# Designing a minibinder for an FHA domain-containing protein

The target is an FHA domain-containing protein from Chlorellaceae, possibly just one domain of it.

Target sequence: MTDSDTPQEPALLTLRLTRGPAAGTELVVQAPAQILGRTRVPRQLQIKDPNVSERHAQIAWDGKTWTVRDLGSSNGTTLNGRALERQGDACPLRNGDVIGFGDETEAAAEVLPAPDESQTVEHYIQAEAARLAEKLRARAEQATNKLRREWATHAKGVFT

Starting binder, 64 residues in three helices: SSELLEAFLSAIDYVVKKLAGDADKIEKYLKETLEELKKVDPDNADVINVIQFIKRSIRFIRKK

Predicted starting complex, target first:
């Protein structure tokens, strides 16, 4: 009974910008809500893309899930390619979702739920560390592959 | 970077194998590690993710 009346601890939400002028940026969304926009202002997450509105979208924790809504942006917001209603209602945001901010910027959402409190400390740390290690390894592989491609292009004749 | 990943895995191995069963020592170690990481490139997304992992772990310990 008591657990259903208590707001859940927010899941951890990060947005990894995968396309657009600000690709490579990772944004940490803090509860209860943050606005995403072009402008660098306190408590707002900045997307450095001129086609993103000053106040483009809001991401908010509703007590059970993260949500996203468009704030009346000039160029629109998409969720998994589907356009959101301008100045519309909040839509659920799930792990792996892709948010488009205007025509060029896309972000991949990573949602990590609050931990199961029945776990031991050691089990929690092992499980979460394994997840993060996989992420760090994948990012290191992406950086290495980029360098290999740039090196191969630069060092033509020797390796081809 | 692969250096951060290797250091991260080494720290976790230490926590799990050497500090197992002692939440107070685990918390102390994590707080010390957090302070060291705050001195490293704060705009590096990988560093930020490790810092978040440490903060979430400390919060989990405190709830127990």
């Amino acid at each position: 009974m008591t657990d259903s009346d208590t707001p859940q601890e927010p899941a951890l939400l990060t947005l990894r910008l995968t396309r657009g002028p600000a690709a490579g940026t990772e944004l940490v969304v803090q509860a209860p809500a943050q606005i995403l926009g072009r402008t660098r202002v306190p408590r707002q997450l900045q997307i450095k893309d001129p086609n993103v509105s000053e106040r483009h979208a809001q991401i908010a924790w509703d007590g059970k899930t993260w949500t996203v809504r468009d704030l009346g942006s000039s160029n629109g917001t998409t969720l998994n390619g589907r356009a959101l209603e301008r100045q519309g209602d909040a839509c659920p945001l799930r792990n792996g979702d892709v948010i488009g901010f205007g025509d060029e910027t896309e972000a991949a959402a990573e949602v990590l739920p609050a931990p199961d409190e029945s776990q031991t400390v050691e089990h929690y740390i092992q499980a979460e560390a394994a997840r993060l290690a996989e992420k760090l390894r994948a990012r290191a592989e992406q950086a290495t592959n980029k360098l290999r491609r740039e090196w191969a292009t630069h060092a033509k004749g020797v390796f081809t | 970077s692969s250096e951060l990943l290797e250091a991260f895995l080494s720290a976790i191995d230490y926590v799990v194998k050497k500090l197992a069963g002692d939440a107070d020592k685990i918390e102390k170690y994590l707080k010390e590690t957090l302070e060291e990481l705050k001195k490293v490139d704060p705009d590096n997304a990988d560093v930020i993710n490790v810092i978040q992992f440490i903060k979430r772990s400390i919060r989990f310990i405190r709830k127990k």

The site centres on the target's helical stretch from Val121 to Arg139, with neighbouring strand and loop residues such as Glu9, Glu26 and Val28. All structures and outcomes here come from computation, not from experiment. Every substitution is in the binder, and each design is built from, and compared with, the best design so far.

## Design 1

Q: Binder Val16 rests against target Gln126, and binder Gln52 against target Val28. What does p.Val16Gly + p.Gln52Arg do?

A: It is predicted to weaken binding, so the starting design stays. The arginine adds target Leu12 and hydrogen bonds to the target backbone at Leu13 and Val29, but the glycine has no lasting partner. Glycine's tendency to loosen helices may outweigh those additions.

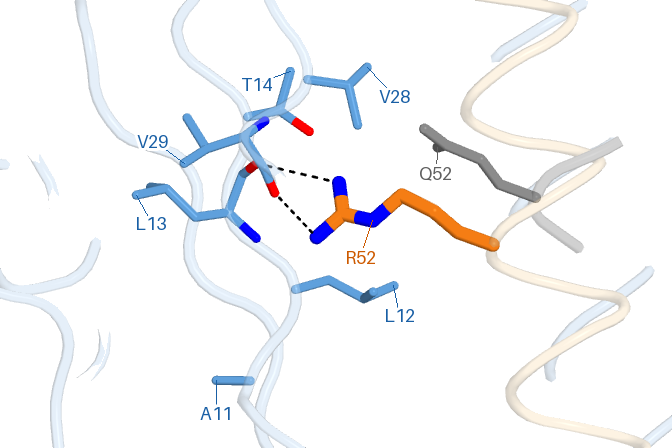
The p.Gln52Arg substitution, old side chain gray and new orange, with target residues including Leu12, Leu13, Val28 and Val29 in blue. Each close-up shows one of several predicted models, with close polar atoms joined by dashes; the text counts only contacts that most of the models share.

## Design 2

Q: How does p.Val16Ala fare, replacing the same valine beside target Gln126?

A: Predicted affinity increases, and the substitution is kept. The alanine meets target Ile125, while binder Glu6 gains target Leu136 and Arg137, and binder Leu9 gains target Ala129. A small, helix-favoring residue probably lets helix 1 settle differently.

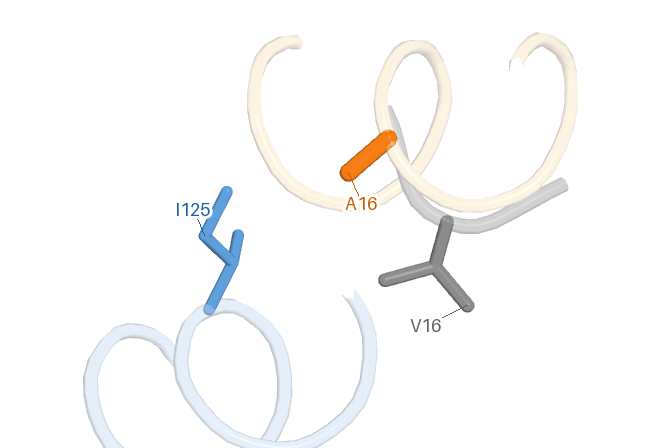
The p.Val16Ala substitution beside target Ile125, with the old binder overlaid on the new pose.

## Design 3

Q: Binder Leu5 touches target Leu136, binder Gly21 makes a backbone hydrogen bond to target Glu122, binder Asp46 pairs with target Arg139, and binder Phe60 covers target Val121 and Tyr124. What follows from p.Leu5Asn + p.Gly21Ala + p.Asp46Phe + p.Phe60Leu?

A: A large predicted loss. The binder cannot be placed reliably, so contacts cannot show which substitution is responsible.

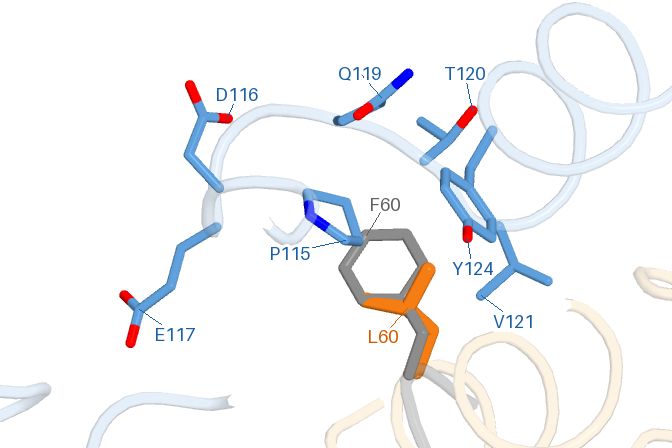
The p.Phe60Leu substitution with target Pro115, Val121 and Tyr124.

## Design 4

Q: Binder Glu6 lies against target Leu136 and forms a salt bridge with target Arg137. What does p.Glu6Arg do?

A: Predicted affinity is essentially unchanged, and the glutamate stays. Arginine loses the salt bridge but leans on both target residues, so its long aliphatic stem may compensate.

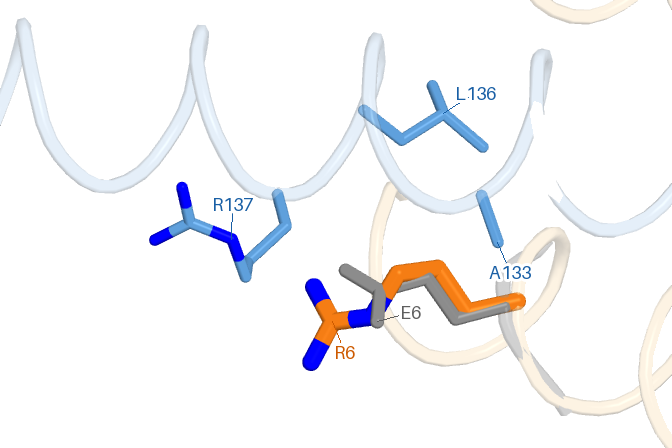
The p.Glu6Arg substitution with target Ala133, Leu136 and Arg137.

## Design 5

Q: Binder Asp46 pairs with target Arg139, and binder Phe60 spans target Pro115, Asp116, Gln119, Val121 and Tyr124. How does p.Asp46Pro + p.Phe60Tyr compare?

A: It is predicted to bind much worse. Tyrosine hydrogen-bonds to the target backbone at Asp116 and Gln119, while proline still touches target Arg139 but forms no salt bridge. That missing charge or proline's strain on helix 3 may be the cost, though neither substitution is tested alone.

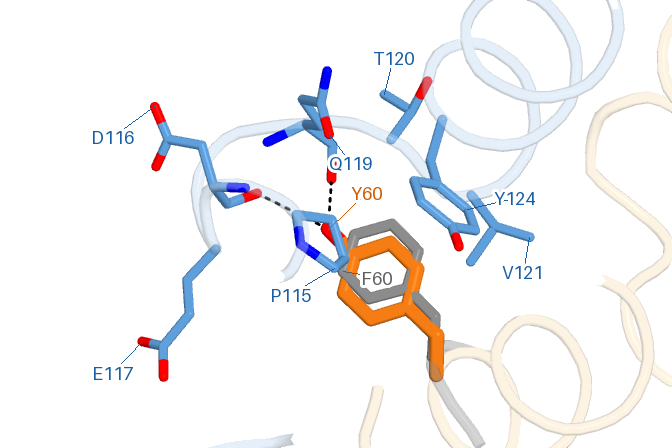
The p.Phe60Tyr substitution with target Asp116, Gln119, Val121 and Tyr124.

## Design 6

Q: Binder Asp13, Ala45 and Asn49 touch target Gln126, Glu26 and Leu132 respectively, and binder Phe60 reaches from target Pro115 to Tyr124. What comes of p.Asp13Ser + p.Ala45Pro + p.Asn49Ser + p.Phe60Leu?

A: Predicted affinity is higher, and all four carry forward. Both serines only graze the target, proline stays against target Glu26, and leucine retains target Val121 and Tyr124. These sparser contacts do not explain the gain, although proline may suit the beginning of helix 3.

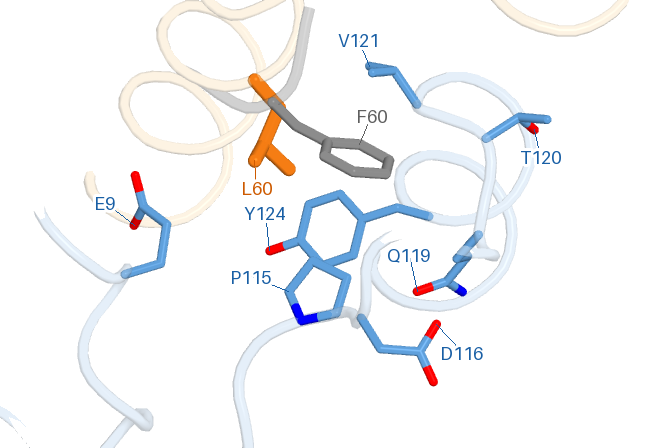
The p.Phe60Leu substitution with target Glu9, Pro115, Val121 and Tyr124.

## Design 7

Q: Binder Ser57 sits against target Ile125. What is the effect of p.Ser57Ile?

A: Predicted affinity decreases. Isoleucine still meets target Ile125, but binder Ile61 loses target Val121. The bulkier, branched side chain may push this end of helix 3 away.

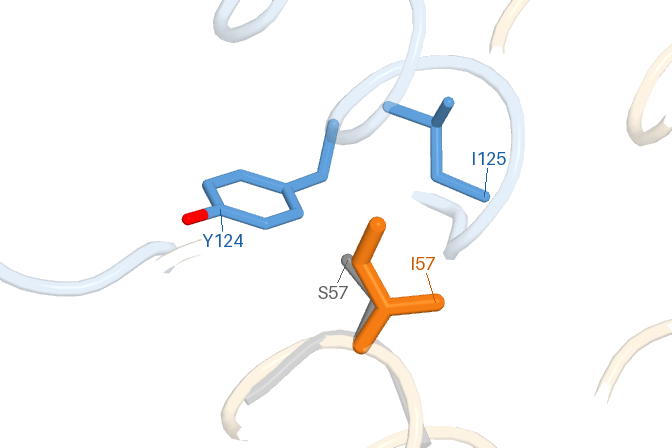
The p.Ser57Ile substitution with target Tyr124 and Ile125.

## Design 8

Q: Binder Leu9 nestles among target Ala129, Leu132 and Ala133, while binder Ser2, Lys17 and Leu30 make glancing contacts. What does p.Ser2Ala + p.Leu9Gln + p.Lys17Thr + p.Leu30Ile do?

A: It is predicted to weaken binding greatly. The binder shifts, the glutamine only brushes target Ala133 and Arg137, and the other new residues make no stable contact. A polar group facing a hydrophobic patch is a plausible, unproven cause.

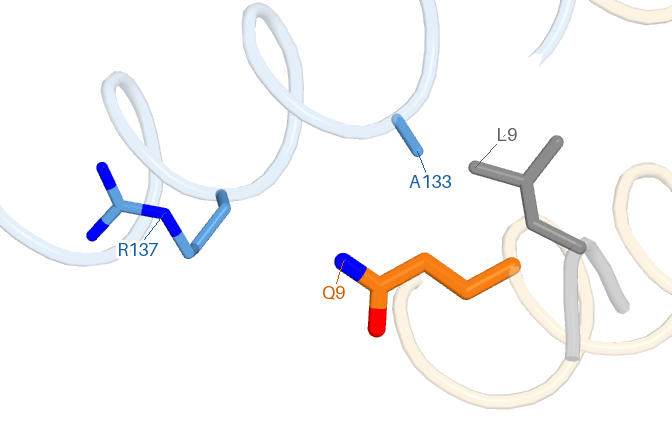
The p.Leu9Gln substitution with target Ala133 and Arg137, the old binder overlaid on the new pose.

## Design 9

Q: Binder Leu9 occupies that same patch, binder Ala20 and Ile26 adjoin target Glu122, and binder Leu60 covers target Val121 and Tyr124. How does p.Leu9Phe + p.Ala20Trp + p.Ile26Val + p.Leu60Gln fare?

A: Predicted affinity is far lower, and no dependable pose emerges. Crowding at binder position 9 or polarity at 60 could contribute, but the effects cannot be separated.

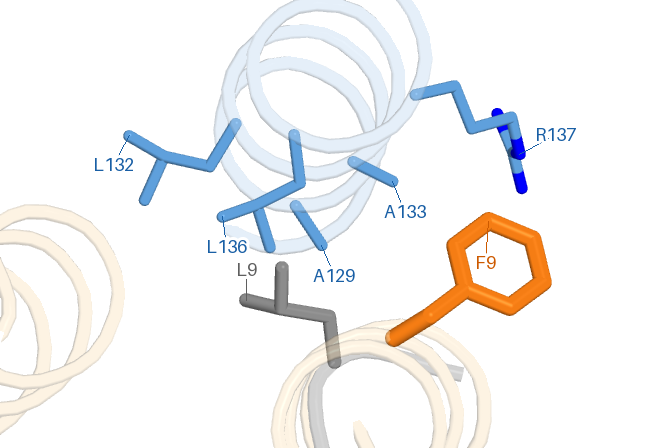
The p.Leu9Phe substitution with target Ala129, Leu132 and Ala133, the variant overlaid on the earlier design's pose.

## Design 10

Q: Binder Leu9 contacts target Ala129, Leu132 and Ala133, and binder Arg59 forms a salt bridge with target Glu9. What about p.Leu9Tyr + p.Arg59Ala?

A: This design is predicted to bind far worse, and its placement is uncertain. Tyrosine may be too large for the patch, and alanine cannot supply the salt bridge; either could matter.

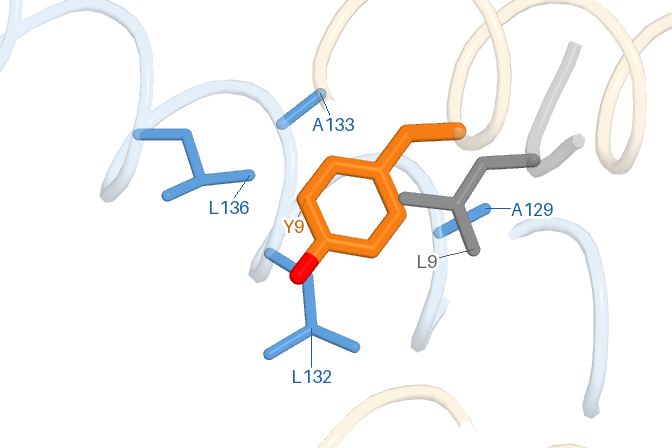
The p.Leu9Tyr substitution with target Ala129, Leu132, Ala133 and Leu136.

## Design 11

Q: Binder Arg56 lies among target Leu12, Ala114, Pro115 and Tyr124, pairs with target Glu9 and hydrogen-bonds to the backbone of target Pro10. What does p.Arg56His do?

A: Predicted affinity decreases sharply. Of those partners, histidine keeps only Tyr124. Shorter and mostly uncharged, it probably cannot reach the target loop and pair with its glutamate.

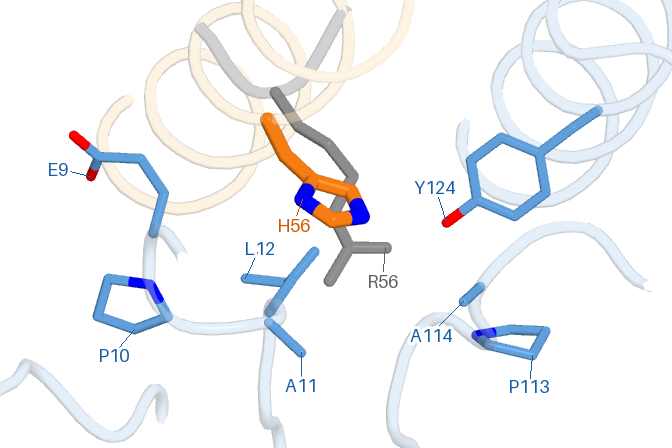
The p.Arg56His substitution with target Glu9, Pro10, Leu12 and Tyr124.

## Design 12

Q: Binder Ser13 skims target Gln126 and Ala129, and binder Ser49 skims target Val28 and Leu132. What results from p.Ser13Asp + p.Ser49Lys?

A: A predicted loss. The aspartate remains marginal, while lysine reaches target Thr14 and Val28 and forms a salt bridge with target Glu26. It also approaches target Arg139, whose repulsion may outweigh the new pairing.

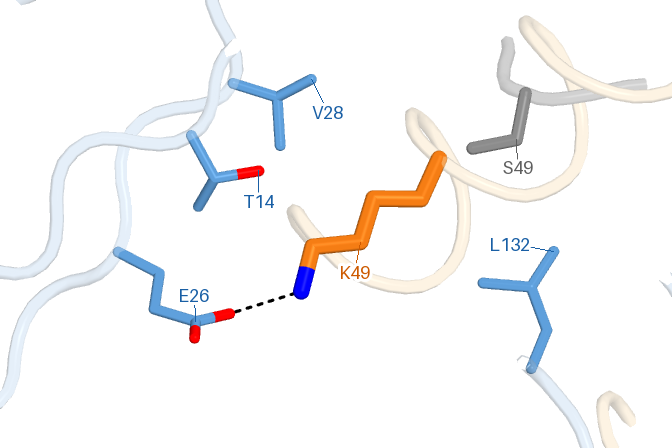
The p.Ser49Lys substitution with target Thr14, Glu26, Val28 and Leu132.

## Design 13

Q: Binder Ala20 grazes target Glu122, and binder Phe53 lies across target Tyr124, Ile125, Glu128, Ala129 and Leu132. How does p.Ala20Tyr + p.Phe53Val compare?

A: Predicted affinity is lower. Tyrosine settles against target Glu122, but valine retains only target Glu128. Losing the ring's broad coverage of the target helix is the likelier cause.

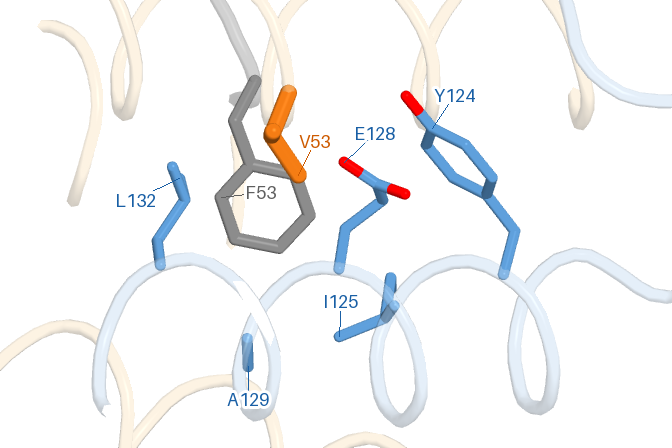
The p.Phe53Val substitution with target Tyr124, Ile125, Glu128, Ala129 and Leu132.

## Design 14

Q: Binder Ala16 rests on target Ile125, with binder Ala20 near target Glu122. What follows from p.Ala16Glu + p.Ala20Glu?

A: The pair is predicted to weaken binding markedly. The binder moves, its Glu16 scarcely reaching target Gln126 and its Glu20 finding no steady partner. Negative charge probably suits neither the target's nonpolar Ile125 nor its acidic Glu122.

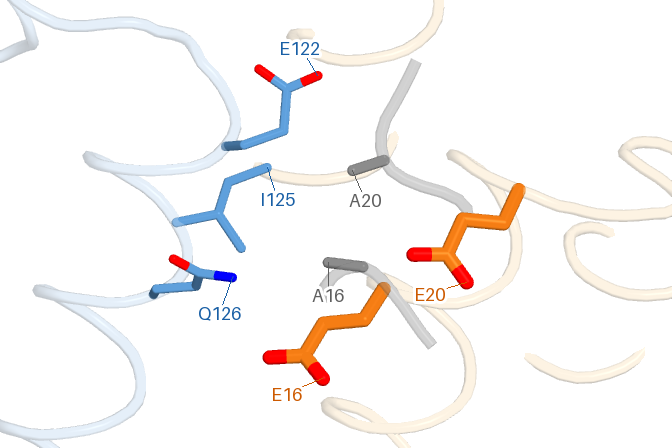
The p.Ala16Glu + p.Ala20Glu substitutions with target Glu122, Ile125 and Gln126.

## Design 15

Q: Binder Ala16 touches target Ile125, and binder Arg59 pairs with target Glu9. What does p.Ala16Met + p.Arg59Gln do?

A: It brings a large predicted loss, with no trustworthy pose to inspect. Methionine may overfill a space suited to alanine, and glutamine lacks the charge for a salt bridge.

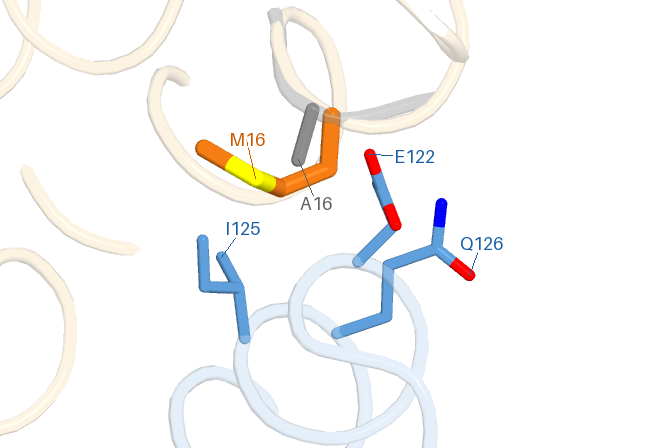
The p.Ala16Met substitution with target Glu122, Ile125 and Gln126, the variant overlaid on the earlier design's pose.

## Design 16

Q: Binder Ile12 and Ala20 brush target Ile125 and Glu122 respectively, binder Pro45 meets target Glu26, and binder Arg59 pairs with target Glu9. How does p.Ile12Gln + p.Ala20Val + p.Pro45Val + p.Arg59Asn fare?

A: It is predicted to bind much worse. The glutamine remains marginal, binder Val20 meets target Glu122, and binder Val45 meets target Val28. Asparagine replaces the salt bridge with a hydrogen bond, which may account for part of the loss.

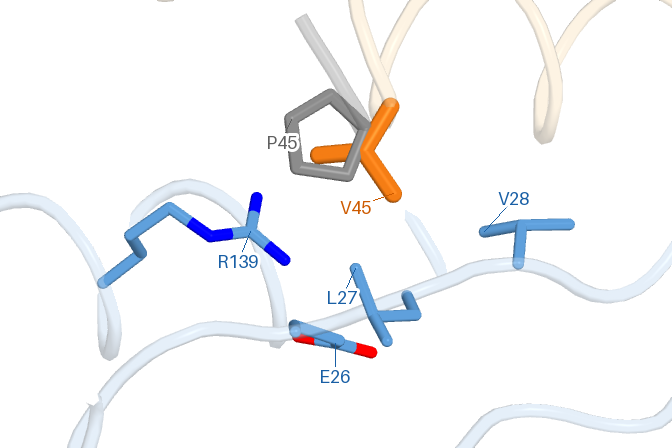
The p.Pro45Val substitution with target Glu26, Leu27, Val28 and Arg139.

## Design 17

Q: Binder Lys17 lightly touches target Gln126, and binder Val40, in a loop, has no regular target partner. What comes of p.Lys17Glu + p.Val40Leu?

A: The pair is predicted to strengthen binding and is kept. Glutamate still only grazes target Gln126, and leucine stays off the interface, so the contacts leave this gain unexplained.

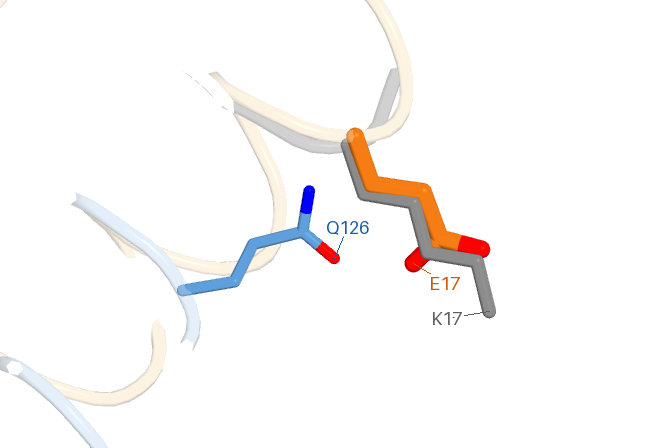
The p.Lys17Glu substitution beside target Gln126.

## What this target wants

Design 17 is the best overall and is predicted to bind far better than the start. It carries p.Asp13Ser + p.Val16Ala + p.Lys17Glu + p.Val40Leu + p.Ala45Pro + p.Asn49Ser + p.Phe60Leu.

Final sequence: SSELLEAFLSAISYVAEKLAGDADKIEKYLKETLEELKKLDPDNPDVISVIQFIKRSIRLIRKK

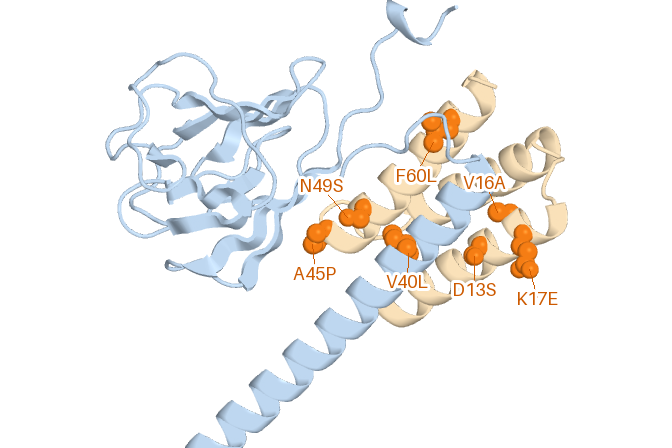
The whole final complex, target pale blue and binder pale orange, with side chains that differ from the start as orange spheres.

The predictions favor well-sized nonpolar side chains along the target helix. Binder helix 1 supplies Leu9 for target Ala129, Leu132 and Ala133, and a small Ala16 for target Ile125. Binder helix 3 supplies the broad ring of Phe53, a compact Ser57, and Leu60 and Ile61 around target Val121.

Around this core they favor complementary charges: binder Arg56 and Arg59 facing target Glu9, and binder Asp46 facing target Arg139. The salt bridge from binder Glu6 appears dispensable.

Single substitutions support the binder's Ala16, Arg56 and Ser57; the other preferences are inferred from contacts and combined changes. With that caution, the predictions argue against polar or aromatic residues at binder position 9, glycine or long side chains at 16, lysine at 49, shrinking 53, enlarging 57, and removing the charge at 46, 56 or 59.